# Reading an antibody interface on an Lrp/AsnC family regulator

The surface this antibody covers runs from a helix, through a loop and into a strand, with the target's N-terminus and a second loop alongside. It mixes charged groups, nonpolar side chains and accessible backbone. The target is an Lrp/AsnC family transcriptional regulator from the Rhizobium/Agrobacterium group, possibly a single domain of it.

Target sequence: MKPIFVQLRCAPGKTYEVADAIYKTELVSELYSTSGDWDLLLKIYLPEGEEIGKFVNEKIASIAGIERSLTTLTFTAF

Starting antibody Fv: VH: EVQLQQSGAELVRPGASVKLSCTASGFTFTNDAAHWVKQRPEQGLEWIGRILITRGLTRYAPKFQDKATITADTSSNTAYLQLSSLTSEDTAVYYCTRSIPEFPRVMGYWGQGTTLTVSS VL: DIQMTQTTSSLSASLGDRVTISCRASQDISGFLNWYQQKPDGTVKLLIYYASNLQSGVPSRFSGSGSGTDYSLTISNLEQEDIATYFCQQSNKFPSTFGGGTKLEIK

Binder residues are labelled HC (heavy chain) or LC (light chain), and unlabelled residues belong to the target. Numbering is sequential along each chain and follows no antibody scheme. Every structure and effect described here is computed, not measured. Each candidate is built on, and compared with, the baseline: the best design so far.

## 1. HC p.Thr54Ser/p.Arg105Pro

HC Thr54, in CDR-H2, grazes Tyr23. HC Arg105, in CDR-H3, hydrogen-bonds to the Thr25 backbone and packs against Glu26 and Leu27. Once both substitutions are introduced, the antibody becomes a far weaker binder in the prediction. No reliable pose emerges. Proline cannot donate a hydrogen bond and restricts the loop, a plausible cause, though the two changes are not separated.

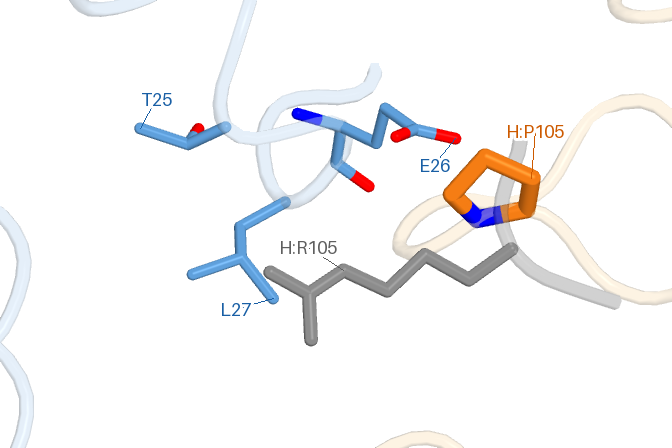
HC p.Arg105Pro, laid onto the baseline pose near Thr25, Glu26 and Leu27, with the old side chain gray, the new one orange and target residues blue. The close-ups each come from a single predicted structure, whose polar contacts are dashed; some don't hold up in repeat predictions, and the text doesn't count them.

## 2. HC p.Arg55Leu/p.Pro104Met

HC Arg55 forms a salt bridge with Asp20 and leans on Tyr23, while HC Pro104 rests against Glu26. Predicted binding with this pair worsens greatly. Both new side chains meet Tyr23, but the pose shifts, the Asp20 bridge disappears and HC Glu102 loses its backbone hydrogen bond to Ser29. Either polar loss could contribute.

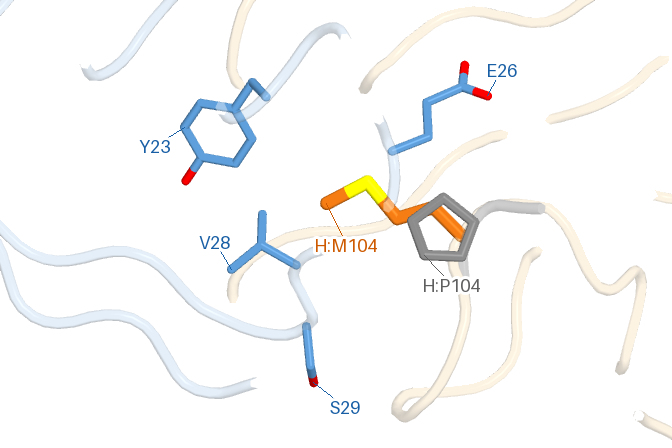
HC p.Pro104Met beside Tyr23, Glu26, Val28 and Ser29.

## 3. HC p.Ser99Gly

HC Ser99 has no lasting contact with the target. With glycine here, the modelled association seems to deteriorate. Glycine makes no steady contact either, yet HC Glu102 lets go of Ser29. Added flexibility may unsettle CDR-H3, so that a substitution acts at a distance.

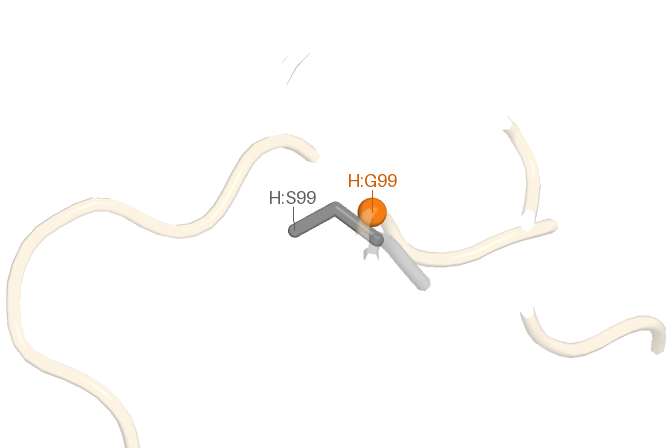
HC p.Ser99Gly, with no target residue near enough to draw.

## 4. HC p.Pro104Leu

Here the proline lying against Glu26 is replaced on its own. Carrying leucine, the binder is expected to attach much less firmly. Leucine still meets Glu26, HC Arg105 gains a salt bridge to it, and the HC Pro101 backbone bonds to Ser29 in place of HC Glu102. The loop apparently rearranges, and its new contacts do not compensate.

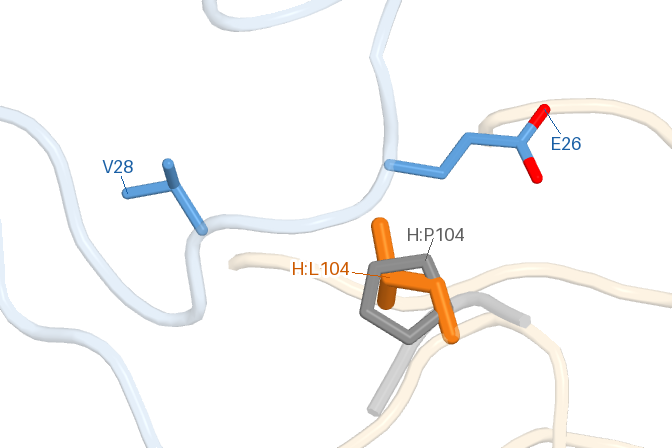
HC p.Pro104Leu beside Glu26 and Val28.

## 5. HC p.Thr54Ala/p.Arg105His

These substitutions replace the threonine at the edge of Tyr23 and the arginine spanning Thr25 to Leu27. Introducing them sharply decreases predicted affinity. Alanine still grazes Tyr23. Histidine bonds to the Glu26 backbone but lacks arginine's packing, and the bond from HC Glu102 to Ser29 breaks. Arginine's reach may matter, although it is not tested alone.

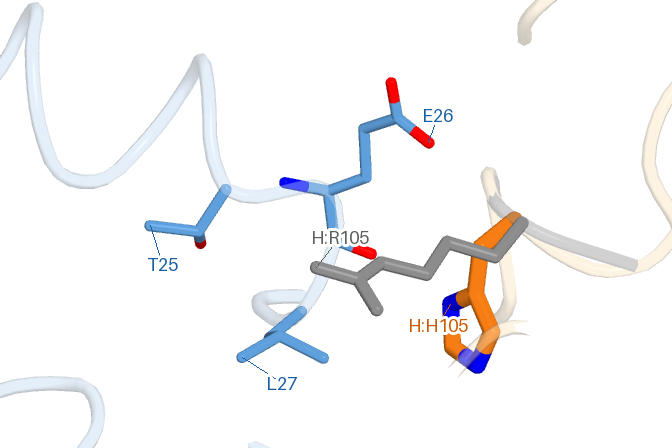
HC p.Arg105His beside Thr25, Glu26 and Leu27.

## 6. HC p.Leu57Phe

HC Leu57 lies on the target helix, against Tyr23 and Lys24. Once phenylalanine is introduced, the antibody becomes a tighter binder in the model. The ring keeps both contacts and reaches Asp20, while the HC Thr54 backbone gains a hydrogen bond to Tyr23. A broad, flat side chain probably covers this helix face better. This candidate becomes the baseline.

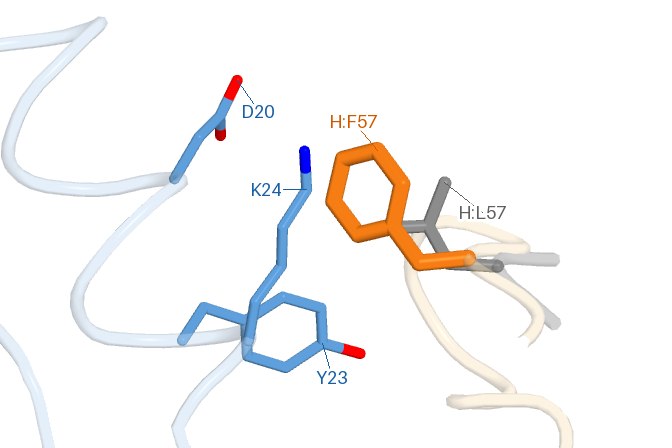
HC p.Leu57Phe beside Asp20, Tyr23 and Lys24.

## 7. HC p.Pro104Leu

Leucine again replaces the proline touching Glu26, now with HC Phe57 present. Predicted binding worsens. Leucine keeps the Glu26 contact, and HC Pro101 once more takes over Ser29 from HC Glu102. The repetition suggests that proline helps hold this glutamate in position.

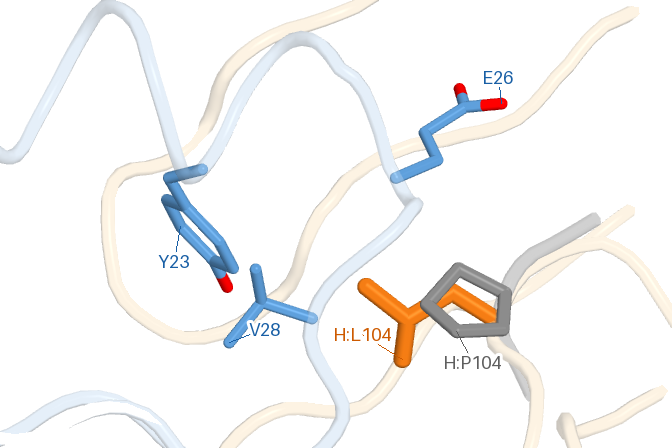
HC p.Pro104Leu beside Tyr23, Glu26 and Val28.

## 8. HC p.Glu102Asp/p.Pro104Met

HC Glu102 bonds to Ser29 through its backbone, packs on Ser29 and Tyr45, and sits near the like charge of Glu30. HC Pro104 touches Glu26. With both replaced, the computed association seems to improve.

Aspartate keeps the packing and bonds to Ser29 through its side chain, still close to Glu30. Methionine spreads across Tyr23, Glu26 and Val28. Some contacts go, including the HC Thr54 bond to Tyr23. The shorter acid may secure Ser29 without proline's help, but neither substitution is tested alone. Both enter the baseline.

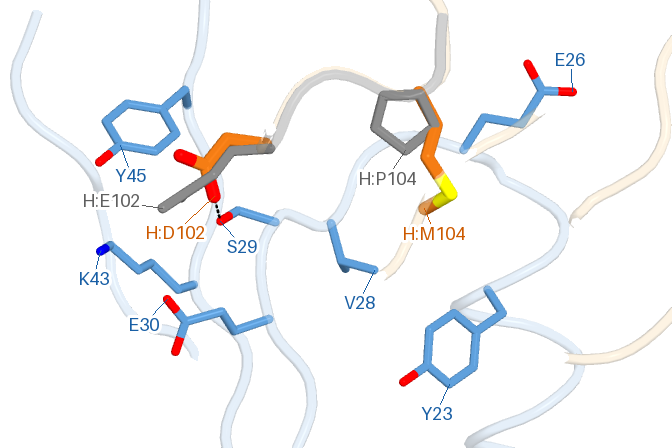
HC p.Glu102Asp/p.Pro104Met among Tyr23, Glu26, Val28, Ser29, Glu30 and Tyr45.

## 9. HC p.Met104Leu

HC Met104 covers Tyr23, Glu26 and Val28. Carrying leucine instead, the binder is predicted to attach about as firmly. Leucine touches only Glu26, so methionine's wider packing appears dispensable. Unlike in candidates 4 and 7, Ser29 keeps its partner, suggesting that HC Asp102 makes leucine tolerable. The baseline retains methionine.

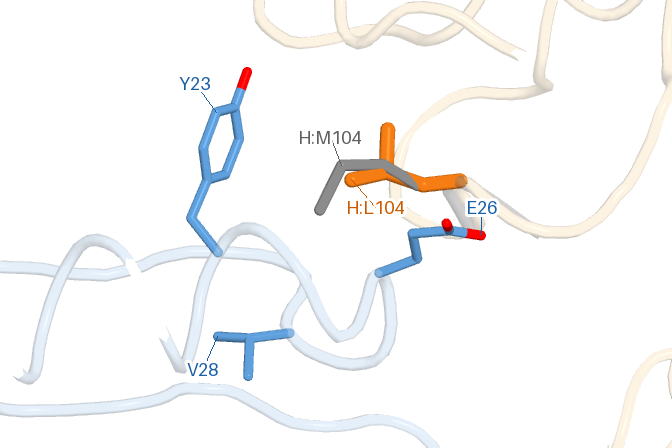
HC p.Met104Leu beside Tyr23, Glu26 and Val28.

## 10. LC p.Asn92Tyr

LC Asn92, in CDR-L3, only brushes Lys59. Introducing tyrosine leaves predicted affinity essentially unchanged. The ring skims Glu50 and Lys59, probably too lightly to matter, and is not carried forward.

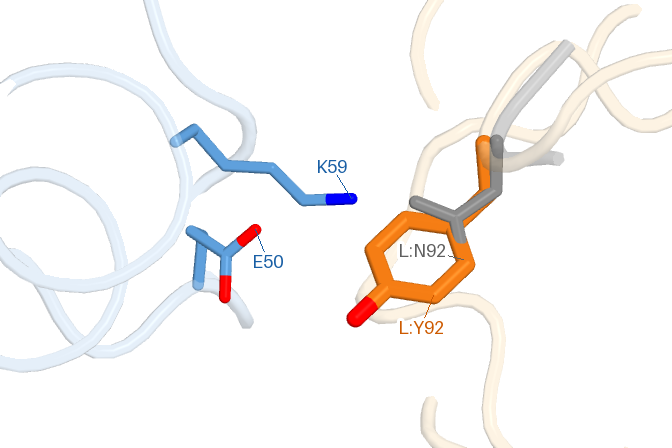
LC p.Asn92Tyr near Glu50 and Lys59.

## 11. HC p.Phe29Trp/p.Met104Leu

HC Phe29, in CDR-H1, makes no persistent target contact, whereas HC Met104 touches Tyr23, Glu26 and Val28. Once both are replaced, the modelled binder is neither appreciably tighter nor weaker. Tryptophan stays off the target, leucine meets Glu26, and HC Arg105 gains a salt bridge there. Given candidate 9, tryptophan seems to add little. The baseline stands.

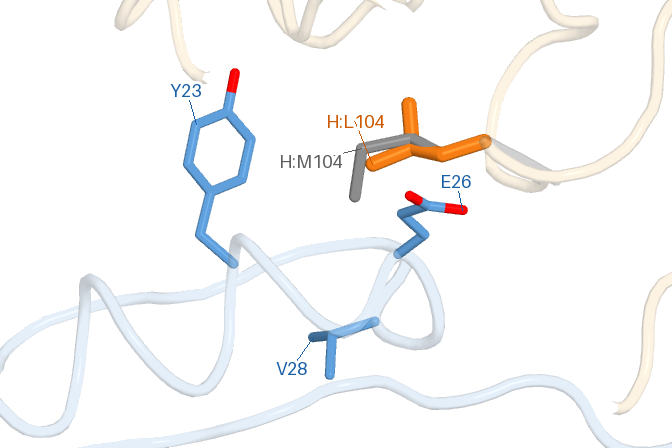
HC p.Met104Leu with Tyr23, Glu26 and Val28.

## 12. HC p.Phe57Asn/p.Arg105Pro

In this baseline HC Phe57 packs on Asp20 and Lys24, and HC Arg105 holds the stretch from Thr25 to Leu27. Predicted binding with the two substitutions worsens severely. Asparagine keeps only Lys24 and proline only Glu26. LC Phe32 also loses Leu27, and LC Tyr50 loses Leu46. The cost probably reflects thinner contact in several places.

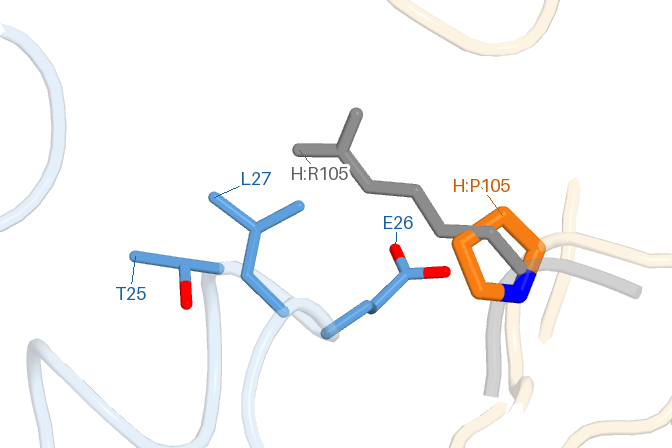
HC p.Arg105Pro beside Thr25, Glu26 and Leu27.

## 13. LC p.Phe32Leu

LC Phe32 rests on the nonpolar pair Leu27 and Pro47. With leucine, the predicted association seems to hold. The smaller side chain keeps only Pro47, while HC Leu52 picks up Glu26. A ring appears optional here, though the baseline keeps it.

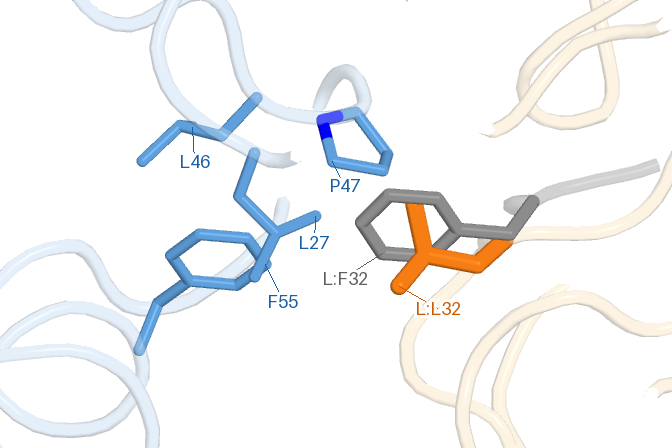
LC p.Phe32Leu near Leu27, Leu46, Pro47 and Phe55.

## 14. HC p.Phe57Tyr and LC p.Asn53Asp

HC Phe57 contacts Asp20 and Lys24, and LC Asn53 lies against Met1. Carrying both substitutions, the binder is expected to attach with roughly equal firmness. Tyrosine packs on Asp20, Tyr23 and Lys24 and hydrogen-bonds to Asp20, while aspartate stays on Met1. The new bond may merely replace bonds to water, or the two changes may offset each other. Neither is kept.

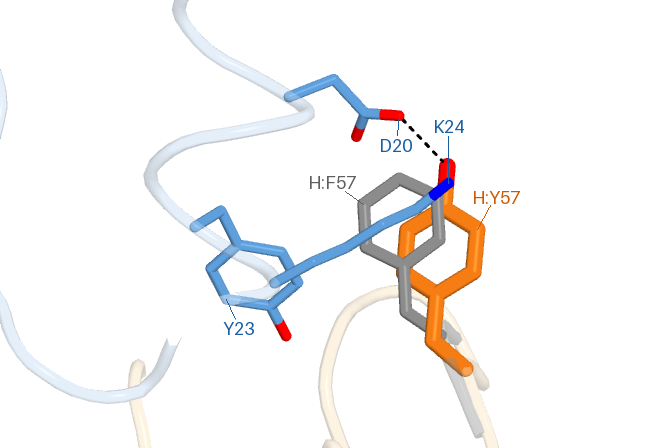
HC p.Phe57Tyr beside Asp20, Tyr23 and Lys24.

## 15. HC p.Arg50Thr

HC Arg50 packs against Glu26, forms a salt bridge with it and bonds to the Lys24 backbone. Introducing threonine leaves computed affinity about the same. Threonine scarcely reaches Glu26, but HC Arg59 takes over both polar interactions, which likely masks the loss. The baseline is unchanged.

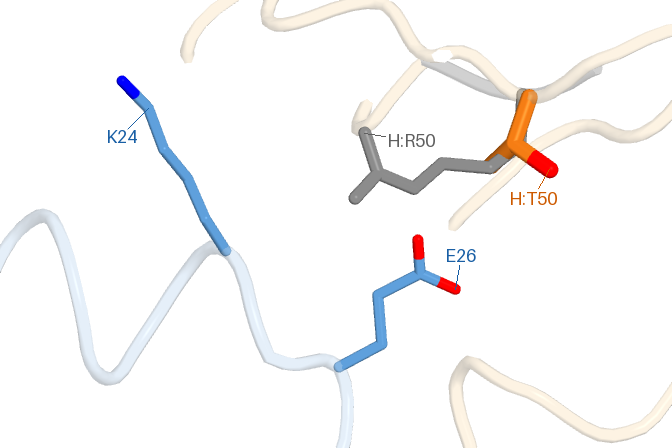
HC p.Arg50Thr near Lys24 and Glu26.

## 16. HC p.Phe57Leu

This substitution returns the ring on Asp20 and Lys24 to its starting identity. Once leucine is restored, the antibody becomes a weaker binder in the prediction. Leucine touches Tyr23 and Lys24 but misses Asp20. Together with candidate 6, this supports a preference for an aromatic side chain on the helix.

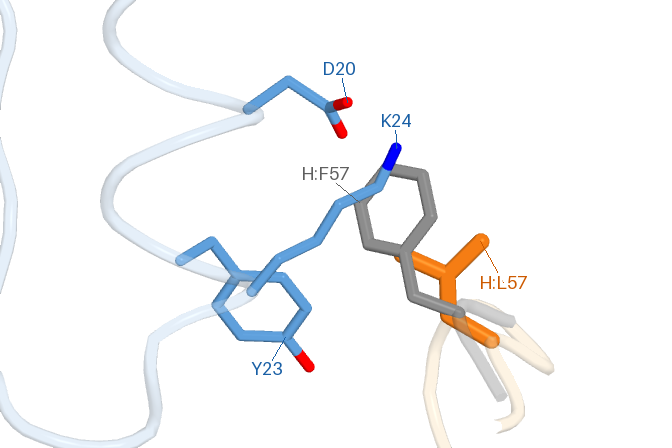
HC p.Phe57Leu beside Asp20, Tyr23 and Lys24.

## 17. HC p.Arg55Asn/p.Met104His

HC Arg55 pairs with Asp20, and HC Met104 lies across Tyr23, Glu26 and Val28. Predicted binding with these substitutions worsens greatly. Asparagine packs on Tyr23 without the salt bridge, and histidine touches only Glu26. Since leucine is tolerated with that same single contact, the lost charge pair or histidine's polar ring is the likelier cause.

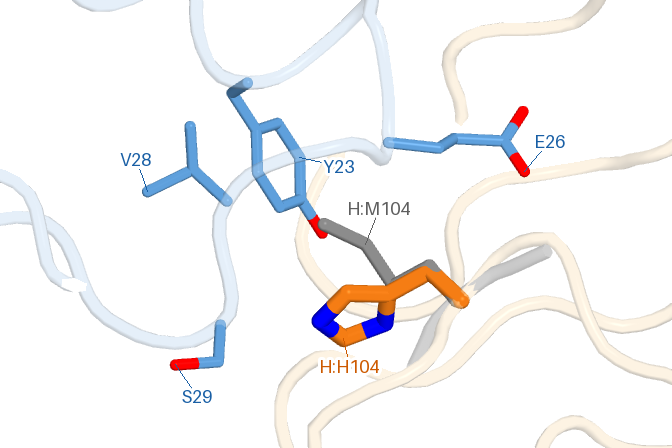
HC p.Met104His beside Tyr23, Glu26, Val28 and Ser29.

## What this target wants from a binder

The best design is candidate 8, carrying HC p.Leu57Phe/p.Glu102Asp/p.Pro104Met. It is predicted to bind better than the starting antibody, with a confidently modelled interface.

Final sequence: VH: EVQLQQSGAELVRPGASVKLSCTASGFTFTNDAAHWVKQRPEQGLEWIGRILITRGFTRYAPKFQDKATITADTSSNTAYLQLSSLTSEDTAVYYCTRSIPDFMRVMGYWGQGTTLTVSS VL: DIQMTQTTSSLSASLGDRVTISCRASQDISGFLNWYQQKPDGTVKLLIYYASNLQSGVPSRFSGSGSGTDYSLTISNLEQEDIATYFCQQSNKFPSTFGGGTKLEIK

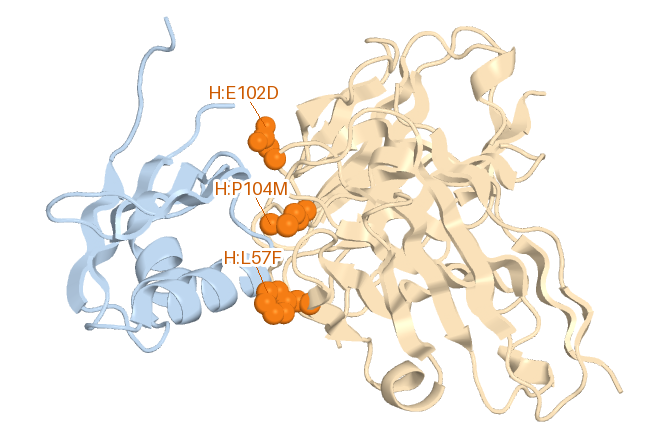
The final complex, with the target pale blue, the binder pale orange and side chains that differ from the start as orange spheres.

On the helix, the predictions favor an aromatic ring at HC 57. In CDR-H3, they favor HC Asp102 bonding to Ser29, combined with a nonpolar methionine or leucine at HC 104. They also favor keeping HC Arg55 opposite Asp20 and HC Arg105 along Thr25 to Leu27, although each is replaced only alongside another substitution.

Glu26 keeps an arginine partner, supplied by either HC 50 or HC 59. HC Phe103 on Met1 and Tyr45, and LC Tyr50 on Met1, Leu46 and Pro47, provide aromatic packing that remains untested. LC 32 accepts a smaller nonpolar residue, and added bulk at LC 92 or HC 29 brings no evident gain.

The predictions argue against glycine at HC 99, leucine at HC 104 while HC Glu102 remains, and combinations that remove HC Arg55 or HC Arg105. Every candidate that breaks the bond between HC 102 and Ser29 has weaker predicted binding, even when new contacts appear elsewhere.